User: The target is L-2-amino-thiazoline-4-carboxylic acid hydrolase, and the site is a helical patch on its surface. The binder is a nanobody.

Target sequence: MKRLEDILMEKRWEIAAKSASAMPLIYDMHFRKVLGEKYDEIERPIWTESGKEVNKLATALGLPLSNAIEVNEAFGVIGTILYGPEFKFDIIEETRDRVVGKVIECPILNRAREMGLDPEIVALKACMIYDKSAVENLNPGYTHRLNANMCSGSRYCEMVIERQIKPEI

Starting nanobody: QLQLVESGGGLVQAGGSMRLSCAASGSISNDLMGWHRQAPGKQRELVAAILFSVTNYDDSVKGRFTISRDNTKNTVYLQMNSLKVEDTAVYYCARYVVGPDLDEYWGQGTQVTVSS

This is the structural model for those sequences.
């Protein structure tokens, strides 16, 4: 008789991560029917706050956060832990002040496609808010932006983590 | 099934305040909760909504109405200040539950009448 302990830890993680990547889209799909475009206003503070939790996890795991390379690595590690091993990405440019990468496969996009949802509507804004919040809370000297994104039809997401001049408050 | 019971309605003069309560028979902590209203001869409209601690309001009530909830009592509130005659309506509490489909639960409504 198979029990929890008979299921490999990696498999348990994959299952939990697929649930984590699907749930926000399920909520968007349903609550947008009630709220229309006002759901974007509801969702923004939720994703801003969720992004702050990335720093708490990175700190608990002792991940270094002093430069763009370290911030990007921490962001990638935490993102993989939370959303699973479907992330595939390549580094294009890497310095202490700037990282440019290509995200080739994304679990959020995979879930949107599986559910027949428009990822530009249900995922893109949330992703941009969460990623910016996460990176800036990991180290306020850095920010995150997308030069291209798969949710809008690009072949990959091109993300940039770079030093920002703005005050860190 | 889950039941929603509104209370707190009644007659109030313009400029006054009133608080509506919506008691749920079960947990609401993860649900989208809303207050809707239906004025005579008009369609029901969403007035305020709350999901976790995040709130949203129709422009006509923003700054005057506040939605809140107490998850330990499974109750949602609508604090209505600076009431206007135009706020006269039957107010309904709604609960939206995500499952395979979206389930909607409605109370029976409570009358709010604002006199000039």
């Amino acid at each position: 008789m198979k029990r929890l302990e008979d299921i490999l830890m990696e498999k348990r993680w994959e299952i939990a991560a697929k649930s984590a990547s699907a749930m926000p889209l399920i909520y968007d799909m349903h609550f947008r029917k009630v709220l229309g475009e006002k759901y974007d206003e509801i969702e923004r503070p939720i994703w801003t706050e969720s992004g702050k939790e990335v720093n708490k996890l990175a700190t608990a795991l002792g991940l270094p956060l002093s430069n763009a390379i370290e911030v990007n690595e921490a962001f990638g590690v935490i993102g993989t832990i939370l959303y699973g091993p479907e992330f595939k990405f390549d580094i294009i440019e890497e310095t202490r002040d700037r990282v440019v990468g290509k995200v080739i496969e994304c679990p959020i996009l995979n879930r949107a496609r599986e559910m027949g949802l428009d990822p530009e509507i249900v995922a893109l804004k949330a992703c941009m808010i969460y990623d910016k919040s996460a990176v800036e809370n990991l180290n306020p000297g850095y920010t995150h932006r997308l030069n291209a994104n798969m949710c809008s039809g690009s072949r990959y997401c091109e993300m940039v983590i770079e030093r920002q001049i703005k005050p860190e408050i | 099934q889950l039941q929603l019971v509104e209370s707190g309605g009644g007659l109030v003069q313009a400029g006054g305040s009133m608080r509506l309560s919506c008691a749920a028979s079960g947990s609401i902590s993860n649900d989208l909760m809303g207050w809707h209203r239906q004025a005579p001869g008009k369609q029901r409209e969403l007035v305020a909504a709350i999901l976790f601690s995040v709130t949203n309001y129709d422009d006509s009530v923003k700054g005057r109405f506040t939605i809140s909830r107490d998850n330990t009592k499974n109750t949602v509130y609508l604090q209505m200040n600076s009431l206007k005659v135009e706020d006269t309506a039957v107010y309904y509490c709604a609960r939206y539950v995500v499952g395979p489909d979206l389930d909607e639960y409605w109370g029976q409504g409570t009358q709010v009448t604002v006199s000039s």

How do they meet?

Reply: The nanobody's CDR1 and CDR3 loops cover target Y27, H30, F31, V34 and L35, a largely hydrophobic stretch. CDR2 reaches from target F31 across K38, E41, I42, P45 and I46. Numbering is sequential along each chain, with no antibody scheme. All structures and binding effects here are computed, not measured.

User: The first trial is L32N in CDR1, where the leucine rests against target F31, V34 and L35. What happens?

Reply: By the model, the variant is far less likely to bind, so the start remains the running best. No reliable pose emerges. Asparagine is close to leucine in size but polar, and probably pays to shed water against these oily side chains.

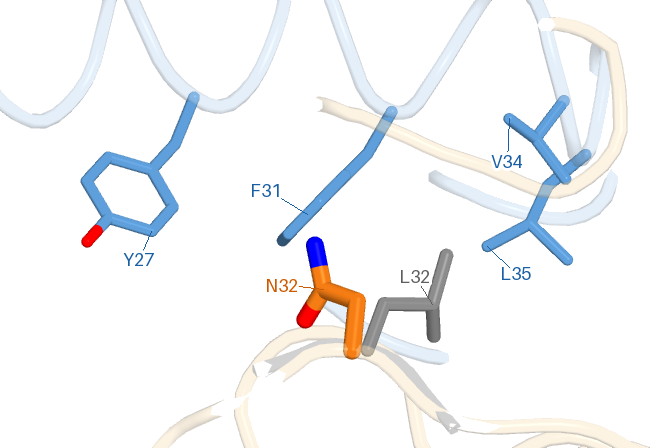
L32N overlaid on the earlier pose near target Y27, F31, V34 and L35, with the old side chain gray, the new one orange and target residues blue. Throughout, dashed lines are the polar contacts of just the one model drawn; the description keeps to bonds found in a majority of the models.

User: What about A49L? This CDR2 alanine only grazes target L35.

Reply: Predicted binding becomes much less likely, and the swap is dropped. The model cannot place the variant with confidence. There may be too little room here for a leucine.

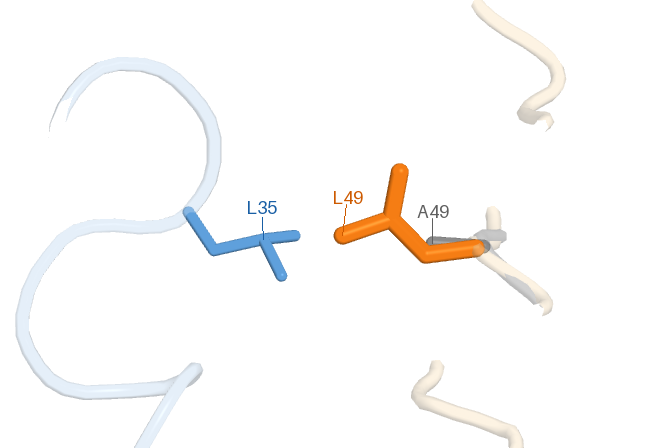
A49L superimposed on the earlier pose, beside target L35.

User: And N30G, at a CDR1 asparagine that brushes target Y27?

Reply: The model finds it about as likely to bind, so asparagine stays. Glycine makes only faint contact with target Y27 and F31, and the original side chain seems to contribute little.

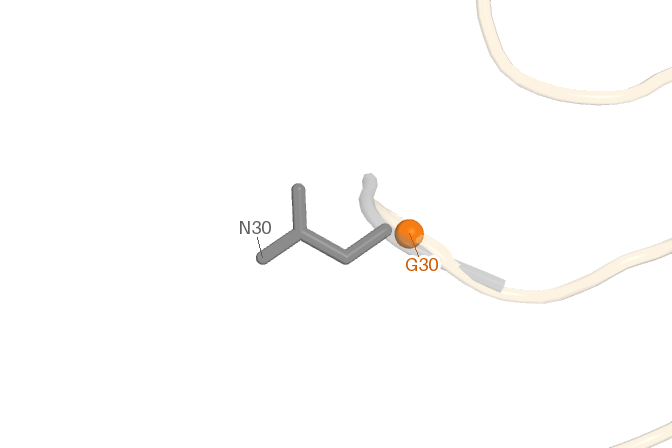
N30G, with no target residue near enough to draw.

User: In CDR3, L102 lies against target H30 and F31. How does L102T fare?

Reply: It is far less likely to bind, by the model, and leucine is retained. The pose is uncertain, but a shorter, more polar threonine plausibly fails to cover those rings.

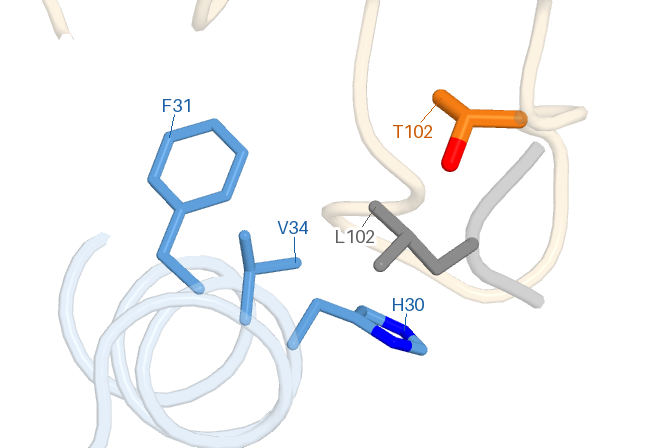
L102T laid onto the earlier pose, with target H30, F31 and V34.

User: T55N changes a CDR2 threonine at the fringe of target I42. What is the result?

Reply: The modelled chance of binding hardly moves, and the running best stands. Asparagine skims target I42 just as lightly, which suggests that either small polar residue serves at this edge.

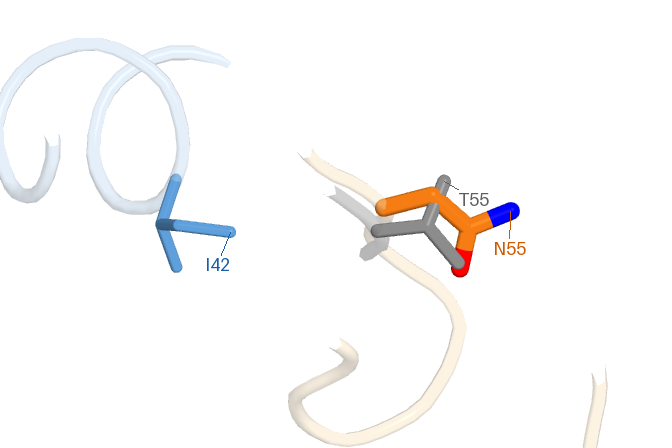
T55N next to target I42.

User: Its neighbour V54 sits against target I42, P45 and I46. What does V54S do?

Reply: It makes the nanobody far more likely to bind, by the model, and is carried into the running best. Serine still leans on target I42 and also hydrogen-bonds to its backbone, while binder F52 gains contact with target I46. The hydroxyl offers a bond that valine cannot, and the smaller side chain may let the loop settle closer to the helix.

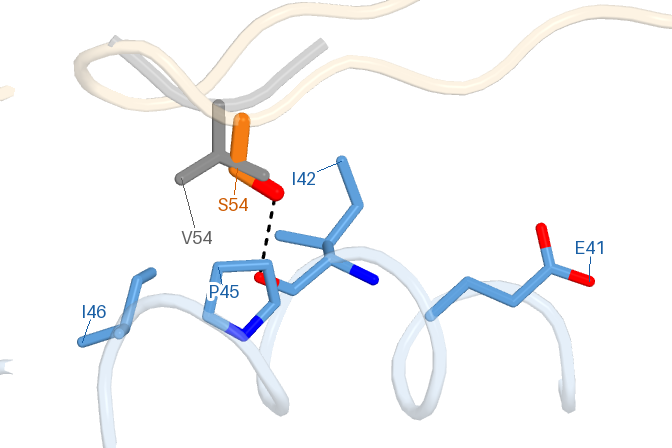
V54S among target E41, I42, P45 and I46.

User: With S54 in place, how about D101Y? The CDR3 aspartate scarcely reaches target H30.

Reply: The model rates this much less likely to bind, so aspartate stays. Tyrosine has the same marginal contact with target H30, leaving the result unexplained by the contacts. Perhaps the aspartate matters for the loop's shape or charge.

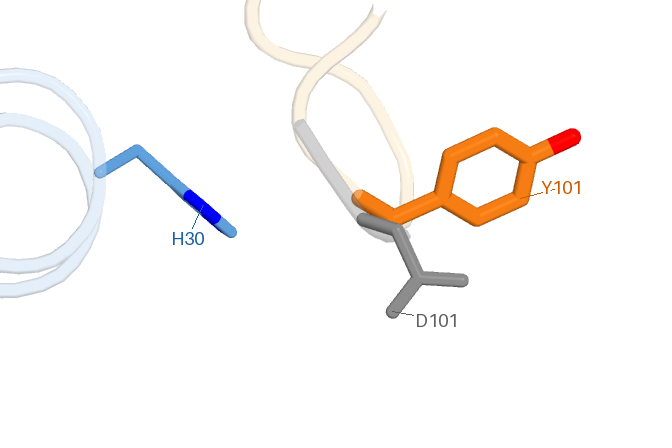
D101Y near target H30.

User: Binder L51, in CDR2, now nestles against target F31, I42 and I46. What follows from L51E?

Reply: Binding is far less likely in the prediction, and the swap is discarded. No dependable pose is found. Glutamate would probably bury a charge among hydrophobic side chains that cannot compensate for it.

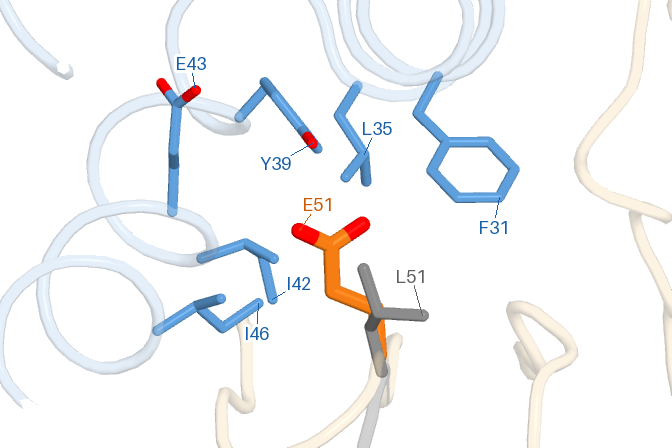
L51E overlaid on the earlier pose, with target F31, L35, Y39, I42, E43 and I46.

User: What if binder L102, on target H30 and F31, gets the swap L102Q?

Reply: That variant is also much less likely to bind, by the model, and is set aside. Its placement is unresolved. Glutamine has more reach than threonine, so their shared problem seems to be the loss of leucine's nonpolar surface.

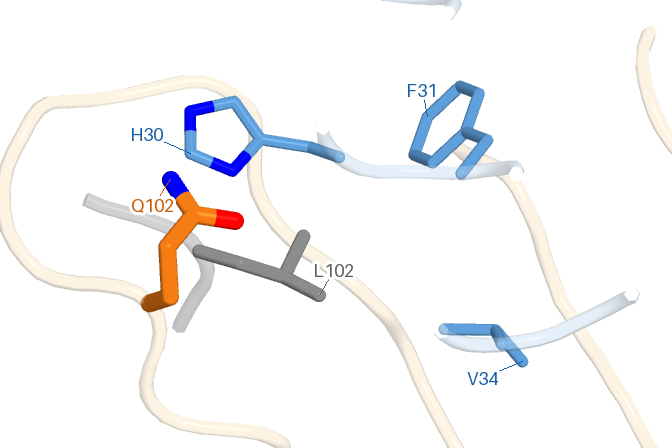
L102Q superimposed on the earlier pose, beside target H30, F31 and V34.

User: And L32Y, at the leucine touching target F31, V34 and L35?

Reply: The predicted likelihood of binding falls steeply, so leucine remains. The model settles on no trustworthy pose. Tyrosine may be too bulky, and together with asparagine it suggests that this spot needs both nonpolar character and a close fit.

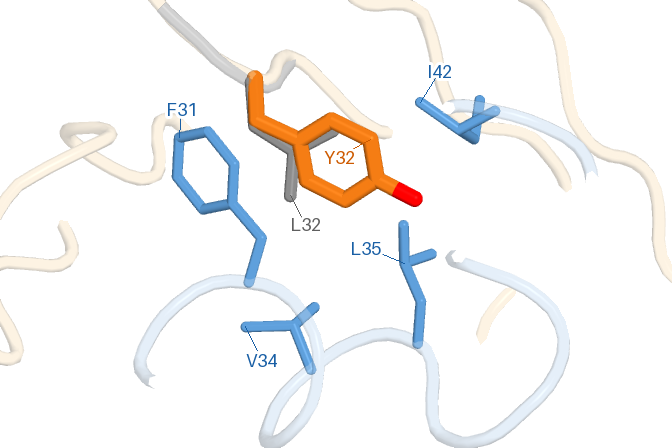
L32Y laid onto the earlier pose, with target F31, V34, L35 and I42.

User: In CDR2, N56 contacts target K38 and I42 and hydrogen-bonds to E41. How does N56V compare?

Reply: It is more likely to bind, by the model, and joins V54S in the running best. Valine gives up the hydrogen bond but fits against target K38, E41 and I42. Binder S54 gains contact with target P45, and the backbone of binder Y57 hydrogen-bonds to target K38. Lysine and glutamate have nonpolar stems beneath their charged tips, which probably suit valine, as does the nearby isoleucine.

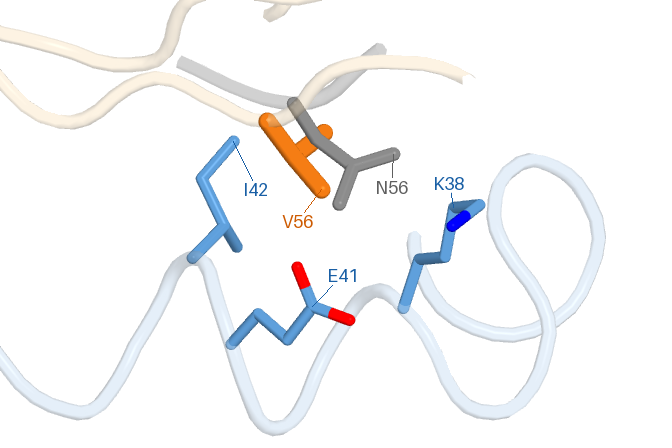
N56V beside target K38, E41 and I42.

User: From that design, what about Y96K? The CDR3 tyrosine rests on target V34.

Reply: The model makes binding far less likely, and tyrosine is kept. Lysine touches target H30, F31 and V34, but binder L102 loses its contact with target F31. A charge on this hydrophobic patch may cost more than the added contacts return.

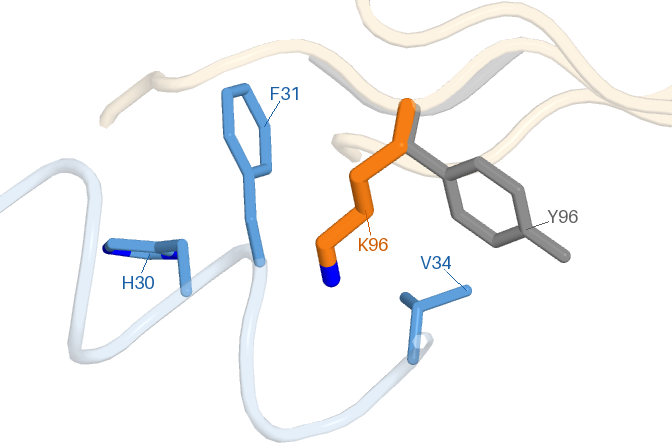
Y96K with target H30, F31 and V34.

User: How does Y96R do, replacing the same tyrosine on target V34?

Reply: It too is far less likely to bind, by the model, and is not adopted. Arginine keeps the contact with target V34, and binder L51 gains one with target Y27, so lost contacts are not the explanation. Both swaps trade an aromatic ring for a positive charge, and either half of that trade could be responsible.

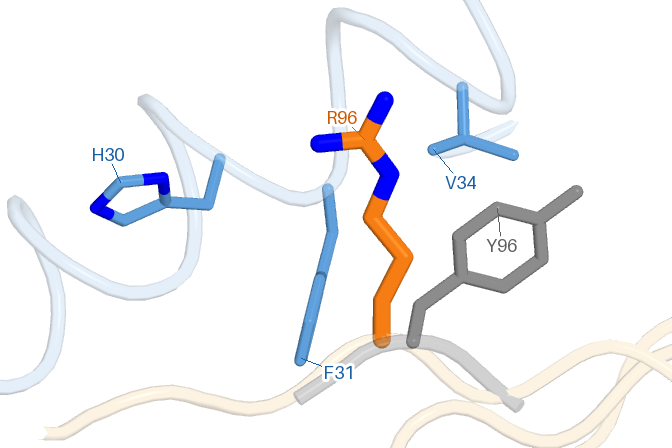
Y96R with target H30, F31 and V34.

User: Y57 in CDR2 bonds to target K38 through its backbone. What does Y57S change?

Reply: Predicted binding is about as likely as before, so the running best holds. Serine keeps the backbone bond, and the ring appears dispensable.

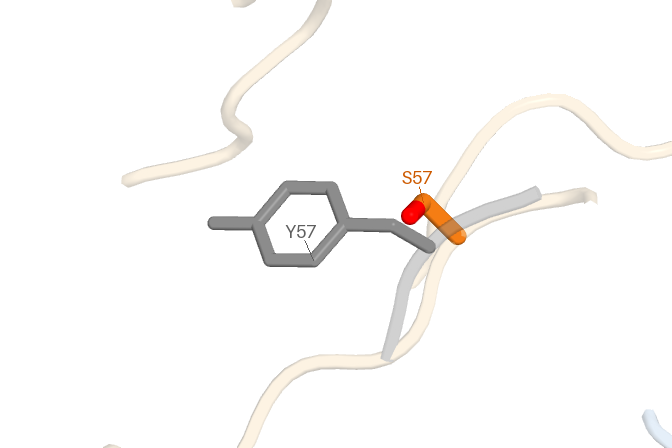
Y57S, with no target residue close enough to show.

User: And Y57L, starting from that same backbone bond to target K38?

Reply: By the model, it is neither clearly more nor less likely to bind, and tyrosine stays. Leucine only grazes target K38, without the hydrogen bond, so even that bond seems to count for little.

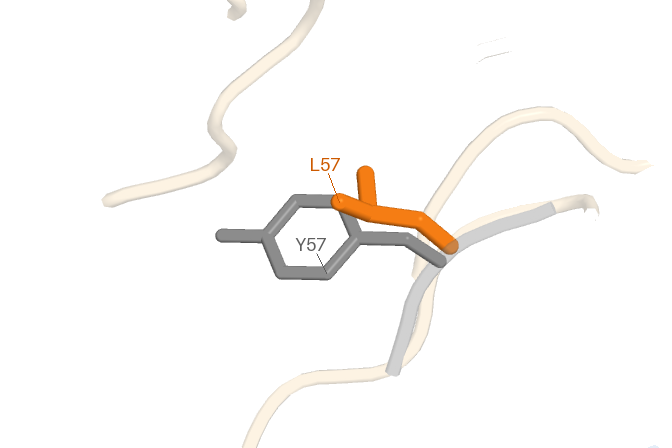
Y57L, with no target residue within drawing range.

User: V98 in CDR3 now lies on target H30 and F31. What happens with V98N?

Reply: The model leaves it about equally likely to bind, so valine is retained. Asparagine contacts target Y27, H30 and F31 and hydrogen-bonds to H30, while binder L51 and F52 also reach target Y27. These gains may merely offset the cost of burying a polar amide.

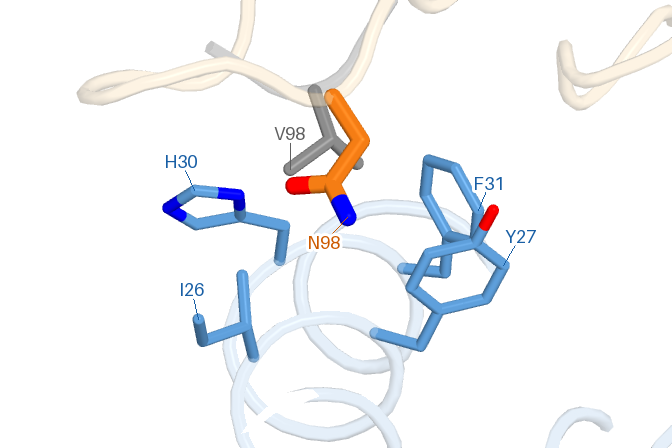
V98N among target I26, Y27, H30 and F31.

User: Which design comes out best overall?

Reply: The one carrying V54S and N56V. By the model, it is far more likely to bind than the start, and its interface is predicted with confidence.

Its sequence: QLQLVESGGGLVQAGGSMRLSCAASGSISNDLMGWHRQAPGKQRELVAAILFSSTVYDDSVKGRFTISRDNTKNTVYLQMNSLKVEDTAVYYCARYVVGPDLDEYWGQGTQVTVSS

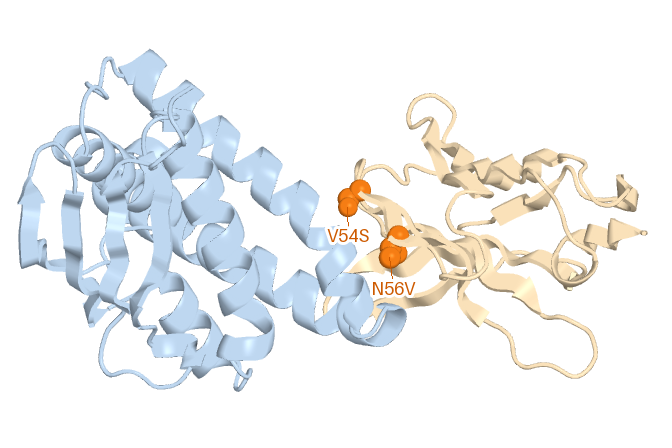
The whole final complex, with the target pale blue, the binder pale orange and the V54S and N56V side chains as orange spheres.

User: What does this target want from a binder?

Reply: The predictions favor a well-fitted hydrophobic core: binder L32 on target F31, V34 and L35, binder L51 on target F31, I42 and I46, binder L102 on target H30 and F31, and the aromatic Y96 on target V34. Around target I42, they prefer a small hydrogen-bonding serine at binder position 54 and a compact, nonpolar valine at 56.

Binder positions 30, 55, 57 and 98 tolerate the swaps tried, with no predicted gain even where a hydrogen bond is added. The predictions disfavor polar or charged replacements in the core, extra bulk at binder positions 32 and 49, and tyrosine in place of binder D101.